The target is the FCP1 homology domain of human mitochondrial import inner membrane translocase subunit TIM50.

Target sequence: YYQPPYTLVLELTGVLLHPEWSLATGWRFKKRPGIETLFQQLAPLYEIVIFTSETGMTAFPLIDSVDPHGFISYRLFRDATRYMDGHHVKDISCLNRDPARVVVVDCKKEAFRLQPYNGVALRPWDGNSDDRVLLDLSAFLKTI

Starting nanobody, numbered sequentially along its chain: QLQLQESGPGLVKPSETLSLTCTVSGGSISSSDYYWGWIRQPPGKGLEWIGHIYYGGYAIYNPSLENRVTISVDTSKNQFSLKLSSVTAADTAVYYCARLPIFVEESGGLDVRGQGTLVTVSS

Predicted starting complex, target first:
């Protein structure tokens, strides 16, 4: 089996997904354009991990549905974050990976405050279907 | 063809628990693409989402009801259920079970719905 040299840690909400509310159907989600391309292009270089500030009750079905081909190796939820100063902080030291080879992508710089040099901050996705940010992210992550 | 059918008592006394079951036929409840949900329509009002469940038991509820509602799934019977406790006359409505795609852009948000069952809360 193949083991990629790096670890990519992704948030769900704001990075891959956008929550949508309706009185008739409740909370459902939009998928950001380019998720499949991102996974396929980065899987040779990165072990892909979801680490989200969402609870498992919300996130577990979303990960199942967004990743039908099984690119995601591990799932970490809110209970794996540290709560610090009103923020759910993702402490990547718990991953047992070489920290020089871990990249964390989140919309909130506070989420990676314990290892700020490992973080890439994105603007939260607003649900726009013309968005190309995941394609740009894929190209960027291939160069580092 | 996938069909959903609600079943349960049509009359419930105030303060008691409303209990409904949805039987899924013509397809499997065990699907990674769908939530299985309950929606209600009070007389003369619009639809109100109660909650939904993923077949592994992962449930999300309308915040206005979450302290009174439980949705459960039984994959071996291809069924899911609703319990709403401490009912009042405000809970009188037509109750629908539904299959809801998890992702909005994959469908128009309405996929498959049961015919609905009227539940009246009355002394």
């Amino acid at each position: 089996y193949y083991q990629p040299p790096y670890t990519l840690v992704l948030e769900l909400t704001g990075v891959l997904l956008h929550p949508e509310w309706s009185l008739a159907t409740g909370w459902r989600f939009k998928k950001r354009p380019g998720i499949e391309t991102l996974f396929q292009q980065l899987a040779p270089l990165y072990e892909i991990v979801i680490f989200t500030s969402e609870t498992g009750m919300t996130a577990f079905p979303l990960i199942d549905s967004v990743d039908p081909h099984g690119f995601i190796s591990y799932r970490l939820f809110r209970d794996a974050t540290r709560y610090m100063d009103g923020h759910h902080v993702k402490d990547i030291s718990c991953l047992n990976r070489d920290p020089a080879r871990v990249v964390v992508v989140d919309c909130k710089k506070e989420a990676f405050r314990l290892q700020p040099y490992n973080g890439v901050a994105l603007r939260p996705w607003d649900g726009n279907s013309d968005d190309r940010v995941l394609l740009d992210l894929s190209a960027f992550l291939k160069t580092i | 063809q996938l069909q959903l059918q609600e079943s349960g008592p049509g009359l419930v006394k105030p303060s008691e628990t409303l209990s409904l079951t949805c039987t899924v036929s013509g397809g499997s409840i065990s699907s990674s693409d769908y939530y299985w949900g309950w929606i209600r329509q009070p007389p003369g009002k619009g639809l109100e989402w109660i909650g939904h469940i993923y077949y592994g038991g992962y449930a999300i509820y309308n915040p206005s009801l979450e302290n009174r509602v439980t949705i459960s799934v039984d994959t071996s019977k291809n069924q899911f259920s609703l319990k709403l406790s401490s009912v009042t006359a405000a809970d009188t409505a037509v109750y629908y079970c539904a299959r809801l795609p998890i992702f909005v852009e994959e469908s128009g948000g309405l996929d498959v719905r049961g015919q609905g069952t009227l539940v009246t809360v009355s002394s």

All structures and binding outcomes here are computed, not measured.

## Candidate 1

Were the binder to carry Y35->S and F103->Y, how would it fare relative to its parent, the starting design?

Result: Far worse, by prediction. In CDR1, Y35 rests against target R28, a contact the small serine loses. In CDR3, F103 sits among target L17, F29, K31, S65 and V66. Tyrosine keeps these neighbours and hydrogen bonds to the backbone of target L62, but binder Y54 loses target D64. Either the missing ring or a hydroxyl in a largely nonpolar site could be responsible.

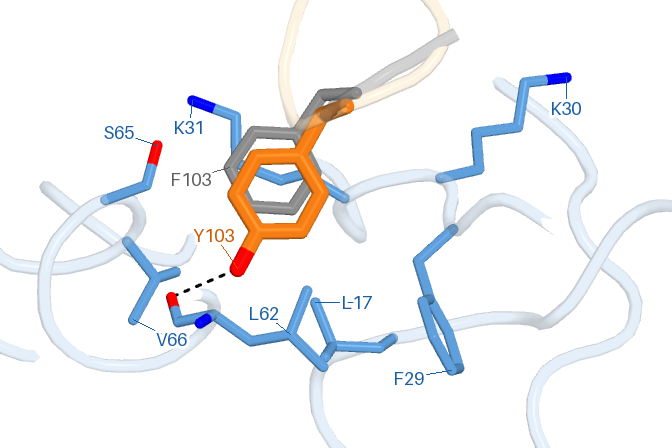
F103->Y near target L17, F29, L62 and V66, with the old side chain gray, the new one orange and target residues blue. In every panel, a dashed line is a polar contact in that particular model; the discussion ignores those that don't recur across predictions.

## Candidate 2

Plainly put, does S32->G help or harm binding?

Result: Neither, really, in the prediction, so the parent stays. The backbone of S32 in CDR1 hydrogen bonds to target S65. Glycine only grazes that residue, but binder D33 picks up a hydrogen bond to it, which may compensate.

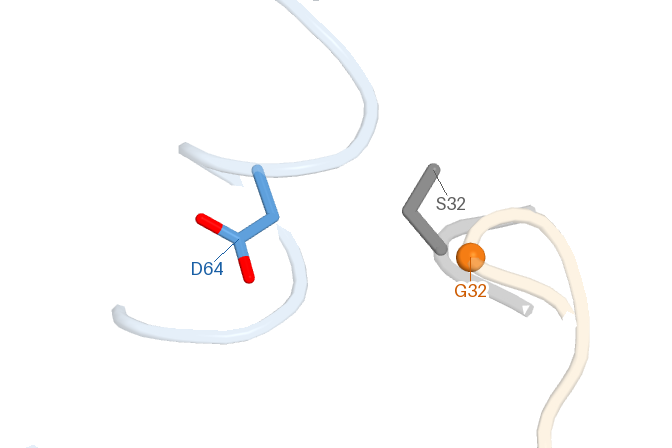
S32->G beside target D64.

## Candidate 3

Do Y54->R and E105->Q hurt binding?

Result: Yes, they hurt predicted binding badly. In CDR2, Y54 lies against target P61 and D64 and hydrogen bonds to the latter. Arginine still meets both, now forming a salt bridge, while Q105 in CDR3 gains contact with target K30 and K31. However, binder S32 and W49 each lose a hydrogen bond. A charge pair may be a poor substitute for the ring, though this candidate cannot separate the mutations.

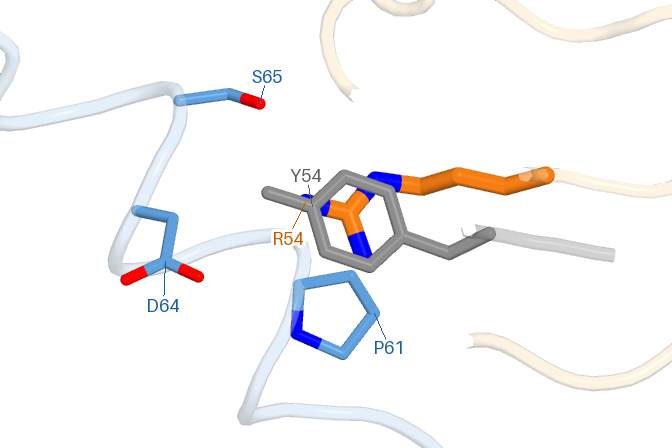
Y54->R with target P61, D64 and S65.

## Candidate 4

Should I expect S32->G with Y58->R to boost binding?

Result: No, expect a steep decline. Y58 in CDR2 covers target G56, M57, F60 and P61. Arginine loses the first of these, and binder I60 comes away from target T58. Since S32->G alone changes little, the arginine is the likelier cause, perhaps because a flexible, charged chain covers this nonpolar helical surface less well than a flat ring.

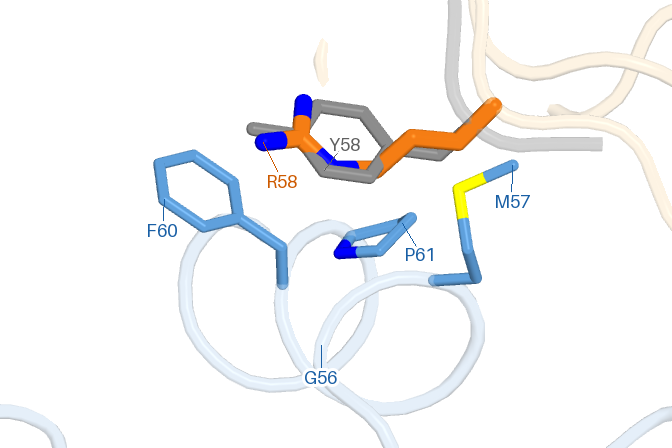
Y58->R with target G56, M57, F60 and P61.

## Candidate 5

I need a binder at least as good as the parent. Does D33->G with V104->I clear that bar?

Result: Yes, it is predicted to surpass it, and becomes the new parent. D33 in CDR1 only brushes target S65, whereas G33 makes a backbone hydrogen bond to it, taking over from binder S32. In CDR3, I104 keeps valine's backbone pairing with target F29 and contact with target R28, and adds packing against target E20 and F29. Glycine's flexibility and isoleucine's extra carbon could each improve the fit.

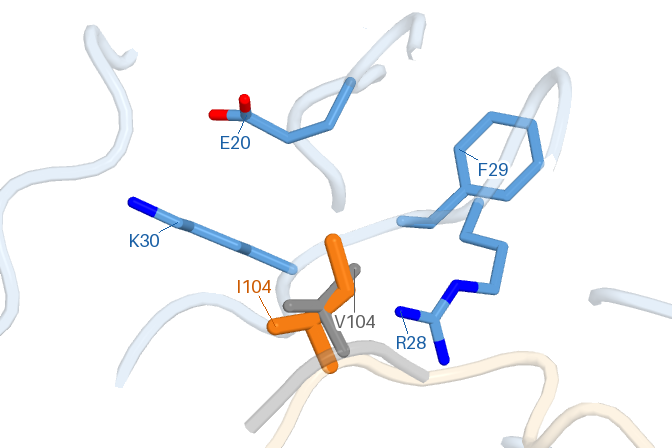
V104->I with target E20, R28, F29 and K30.

## Candidate 6

Were the binder to carry I104->W, how would it compare with the parent?

Result: It is predicted to fare worse. Tryptophan touches target E20, R28 and K30, but the backbone hydrogen bond from this position to target F29 disappears. The bulky ring probably disturbs the pairing with the target strand, and a new salt bridge from binder E106 to target K31 does not make up for it.

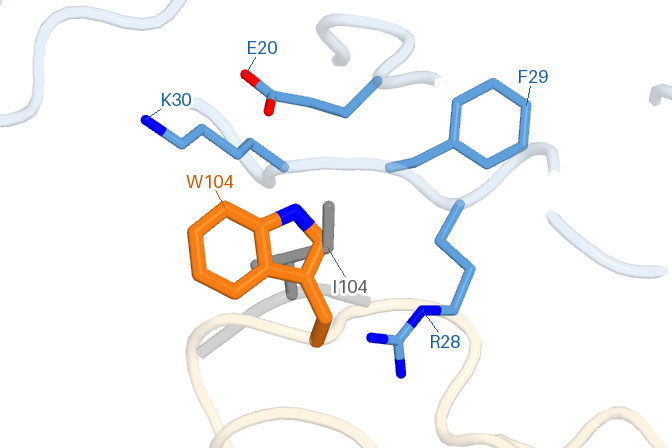
I104->W with target E20, R28, F29 and K30.

## Candidate 7

Does I102->Y help or harm binding?

Result: It harms predicted binding greatly. I102 in CDR3 pairs its backbone with target F29 and leans on target P61. Tyrosine keeps both contacts and reaches target L62 and S65, yet binder G33 and Y54 lose their hydrogen bonds to the same helix. The larger side chain may crowd the neighbouring loops out of place.

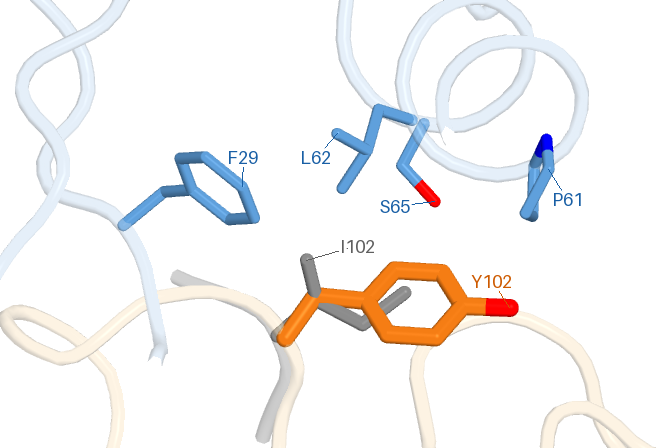
I102->Y with target F29, P61, L62 and S65.

## Candidate 8

Do the binder mutations G56->K and E106->D hurt binding?

Result: No, predicted binding is essentially unchanged, and neither is carried forward. Neither original residue has a lasting target contact in this parent. K56 in CDR2 forms a salt bridge with target D64, and D106 in CDR3 forms one with target K31. Such surface charge pairs often gain little, because water already satisfies both partners.

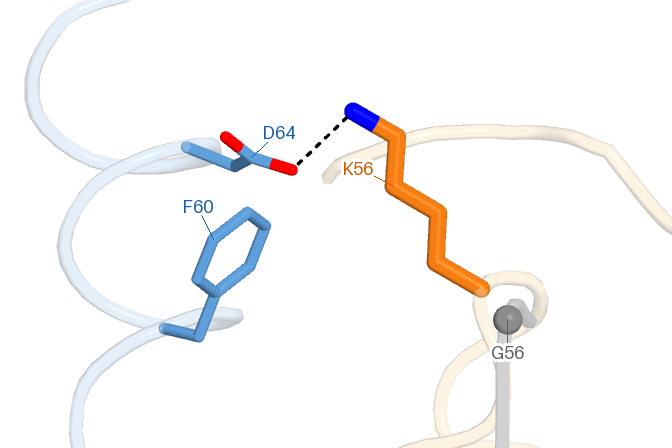
Binder G56->K with target F60 and D64.

## Candidate 9

Should I expect a boost from L100->W, F103->R and I104->W together?

Result: No, expect a severe decline. In the parent, L100 touches target T25, F103 fills the site around target L17 and V66, and I104 pairs with target F29. The mutated binder cannot be placed reliably, so its contacts are unknown. Added bulk and a charge in a nonpolar site plausibly disrupt CDR3, but no single mutation can be blamed.

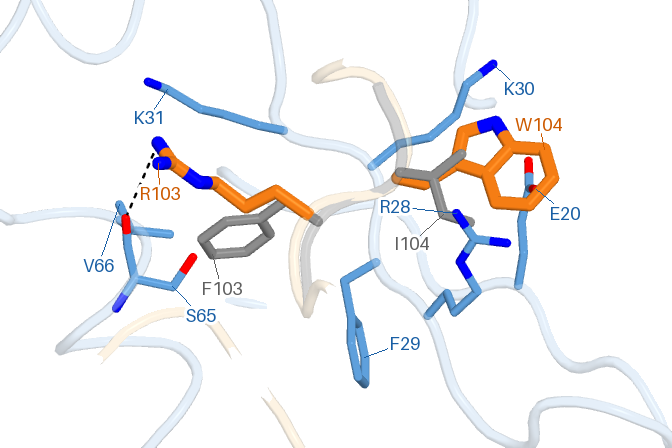
F103->R and I104->W with target E20, R28, F29, K31 and V66.

## Candidate 10

Does Y54->R alone give a binder at least as good as the parent?

Result: No, it is predicted to fall far short. Arginine stays on target P61 but leaves target D64 and hydrogen bonds to the backbone of target M57. With the salt bridge seen in candidate 3 or without it, arginine fares poorly, suggesting that this site prefers tyrosine's combination of ring and hydroxyl.

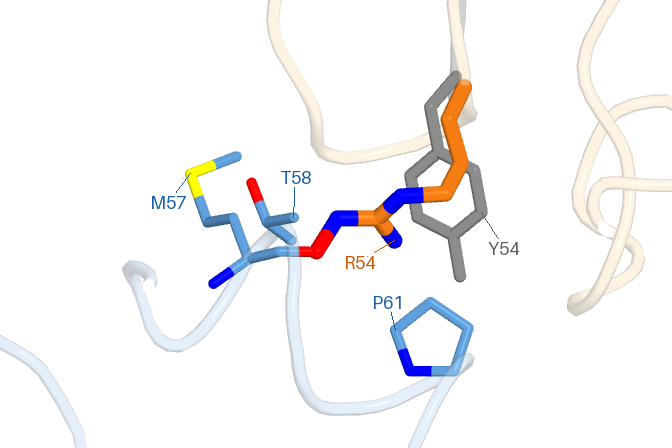
Y54->R near target M57, T58 and P61, with the old binder laid onto the new pose.

## Candidate 11

How would a binder carrying G33->R, F103->L and S107->P fare against the parent?

Result: Worse, by prediction. R33 loses glycine's hydrogen bond to target S65, though binder S32 regains one. L103 still touches target F29, K31 and S65 but misses target L17 and V66, so it may underfill the site. Position 107 in CDR3 has no stable target contact before or after, although proline could stiffen the loop. Each mutation's share is unresolved.

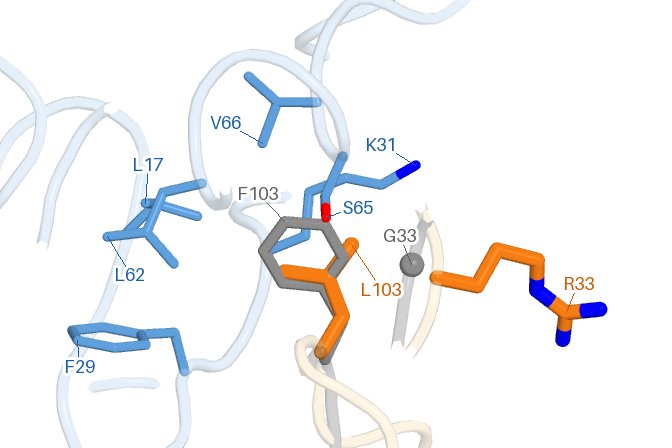
F103->L and G33->R with target L17, F29, K31, S65 and V66.

## Candidate 12

In plain terms, does I102->H help or harm?

Result: It harms predicted binding severely. Histidine retains the backbone pairing with target F29 and adds hydrogen bonds to target S65 and the backbone of target P61, while binder W49 loses one to target T25. These contacts do not readily explain so large a drop. Together with I102->Y, it suggests that a polar ring suits this spot less than a branched aliphatic chain.

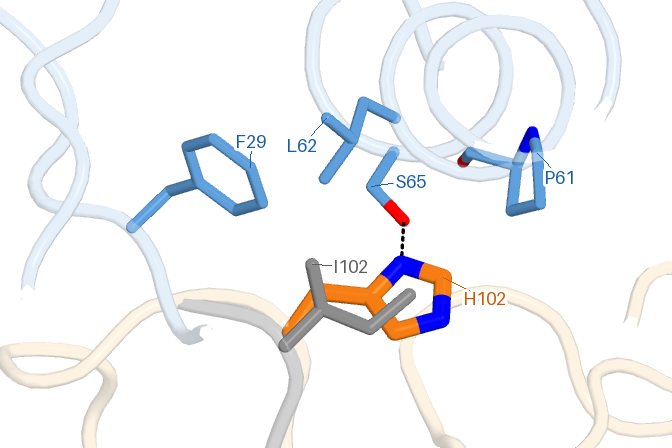
I102->H with target F29, P61, L62 and S65.

## Candidate 13

Does E105->D hurt binding?

Result: No, it is predicted to help slightly, and this candidate becomes the parent. E105 has no consistent target partner, while the shorter aspartate lightly touches target K30. Binder Y35 and L100 gain contact with target R28, although W49 loses its hydrogen bond to target T25. Holding a negative charge near the lysine may account for the small gain.

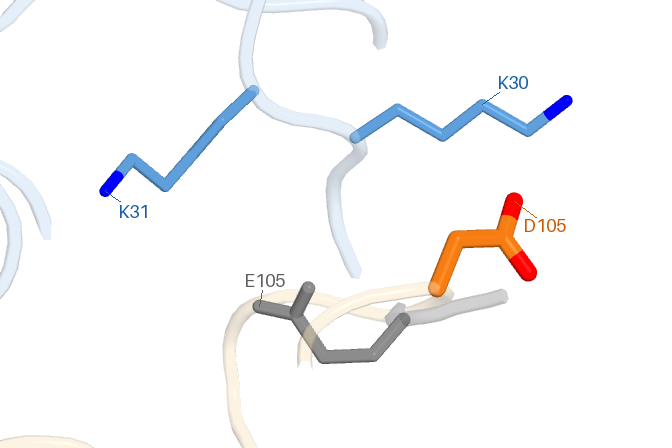
E105->D with target K30 and K31.

## Candidate 14

Should I expect I60->Q with E106->D to boost binding?

Result: No, expect no real change, so the parent stays. In CDR2, Q60 trades isoleucine's packing against target T58 for a hydrogen bond to it. In this parent, E106 already forms a salt bridge with target K31, and aspartate preserves it. Both look like even exchanges.

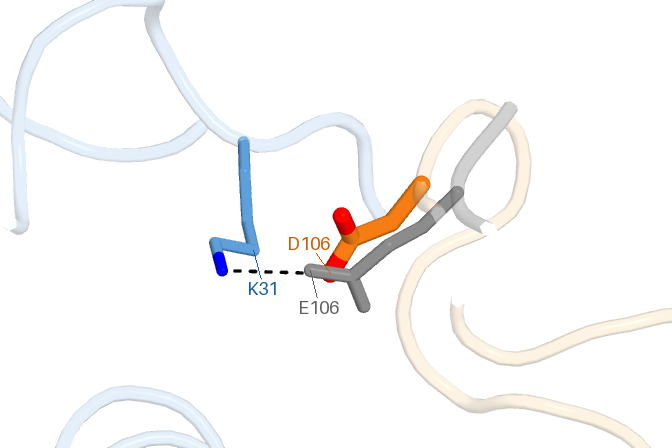
E106->D with target K31.

## Candidate 15

If I need to at least match the parent, do S32->R, I60->Q and G109->A clear that bar?

Result: Yes, they surpass it slightly in the prediction, and all three are carried forward. S32 only skims the target, whereas the long arginine lies along target D64 and hydrogen bonds to the backbone of target P68. Q60 again bonds to target T58, and position 109 in CDR3 remains without a regular partner. The arginine is a plausible contributor, but no candidate isolates it.

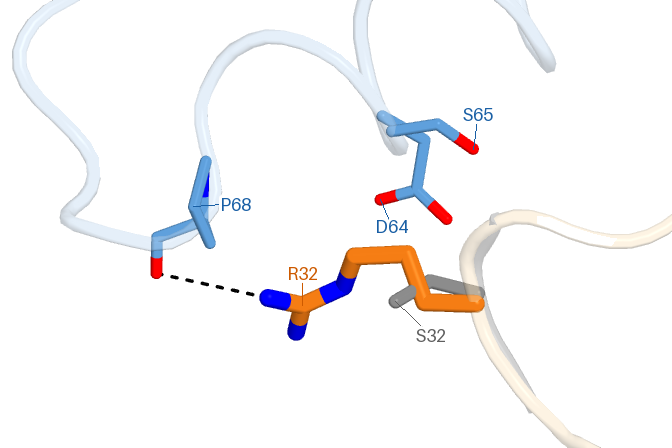
S32->R with target D64, S65 and P68.

## Candidate 16

Were the binder to carry D111->Y, how would it fare?

Result: It is predicted to be on par with the parent, which stays. D111 in CDR3 forms a salt bridge with target R28, which tyrosine gives up to rest on target T25. Binder A109 gains a backbone hydrogen bond to target R28, and E106 swaps its salt bridge with target K31 for a hydrogen bond to target S129. Gains and losses appear to cancel.

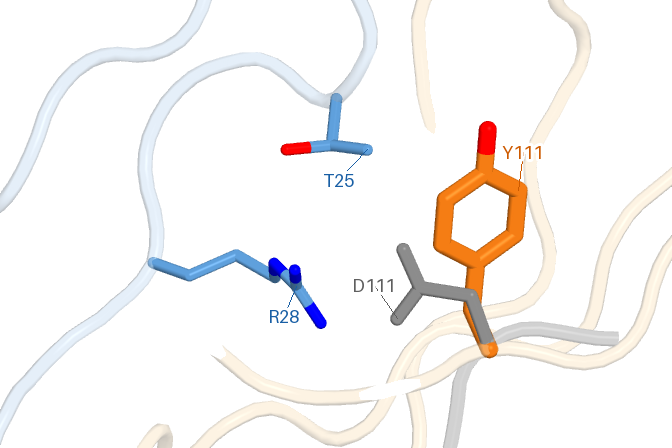
D111->Y with target T25 and R28.

## Candidate 17

Does G33->D help or harm binding?

Result: It harms predicted binding. Aspartate still hydrogen bonds to target S65, but glycine's backbone bond is gone, and neighbouring binder R32 shifts, losing its bond to target P68. This mutation alone reverses part of candidate 5, supporting the idea that glycine helps CDR1 settle against the helix.

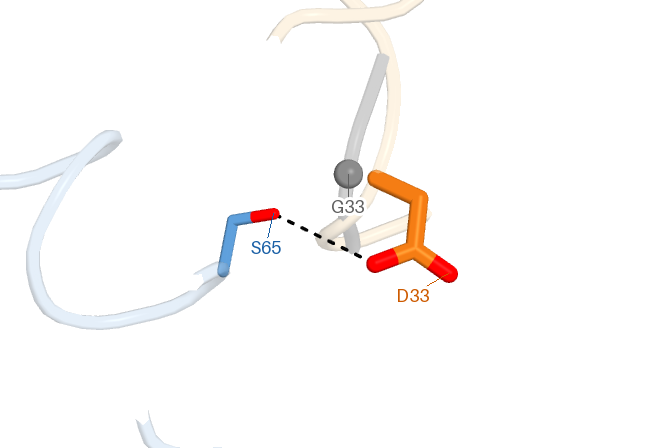
G33->D with target S65.

## Candidate 18

Do R32->S, G33->R and G108->D hurt binding?

Result: Yes, predicted binding suffers, and the parent stays. S32 loses the bond to target P68 and bonds to target S65 instead, which R33 now scarcely reaches. Position 108 in CDR3 has no firm target contact either way, while binder Y35 and L100 come off target R28. Losing G33 is a reasonable suspect, though the other mutations may contribute.

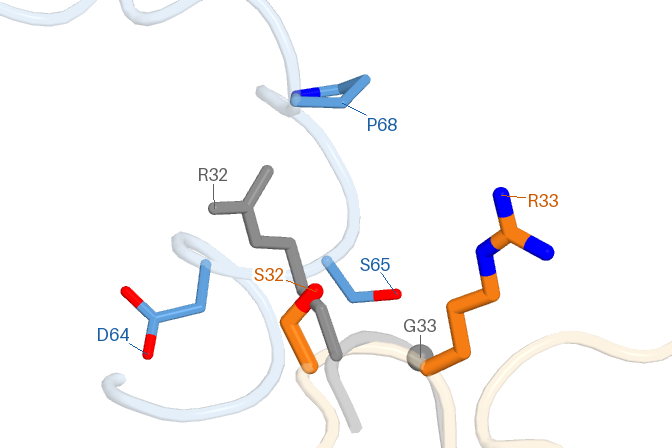
R32->S and G33->R with target D64, S65 and P68.

## The overall best

Candidate 15 ranks highest in the series. It carries S32->R, D33->G, I60->Q, V104->I, E105->D and G109->A, has a confidently modelled interface, and is predicted to bind far better than the start.

Its sequence: QLQLQESGPGLVKPSETLSLTCTVSGGSISSRGYYWGWIRQPPGKGLEWIGHIYYGGYAQYNPSLENRVTISVDTSKNQFSLKLSSVTAADTAVYYCARLPIFIDESGALDVRGQGTLVTVSS

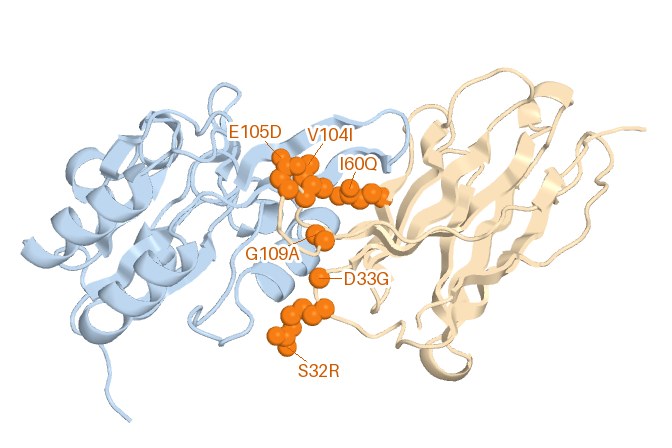
The whole final complex, with the target pale blue, the binder pale orange and side chains that differ from the start as orange spheres.

## What does this target want from a binder?

The predictions favor a CDR3 that pairs its backbone with target F29 through positions 102 and 104, with branched aliphatic side chains at both. Between them, phenylalanine at 103 reaches target L17 and V66. Along the target helix, they favor tyrosines at binder positions 54 and 58 and glycine at 33. Framework residues L47 and W49 also meet the target, around its A24, but no candidate tests them.

The edges are more tolerant. Aspartate at binder position 105 brings a slight predicted gain, arginine fits at 32, and positions 60, 106 and 111 accept the alternatives tried. The predictions disfavor polar rings at 102, tryptophan at 104, arginine at 54 and aspartate at 33. Arginine at 33 or 58, serine at 35 and replacements for F103 also look unwise, though they appear only in combinations. Extra hydrogen bonds and salt bridges do not reliably improve predicted binding, so preserving the close fit of the core comes first.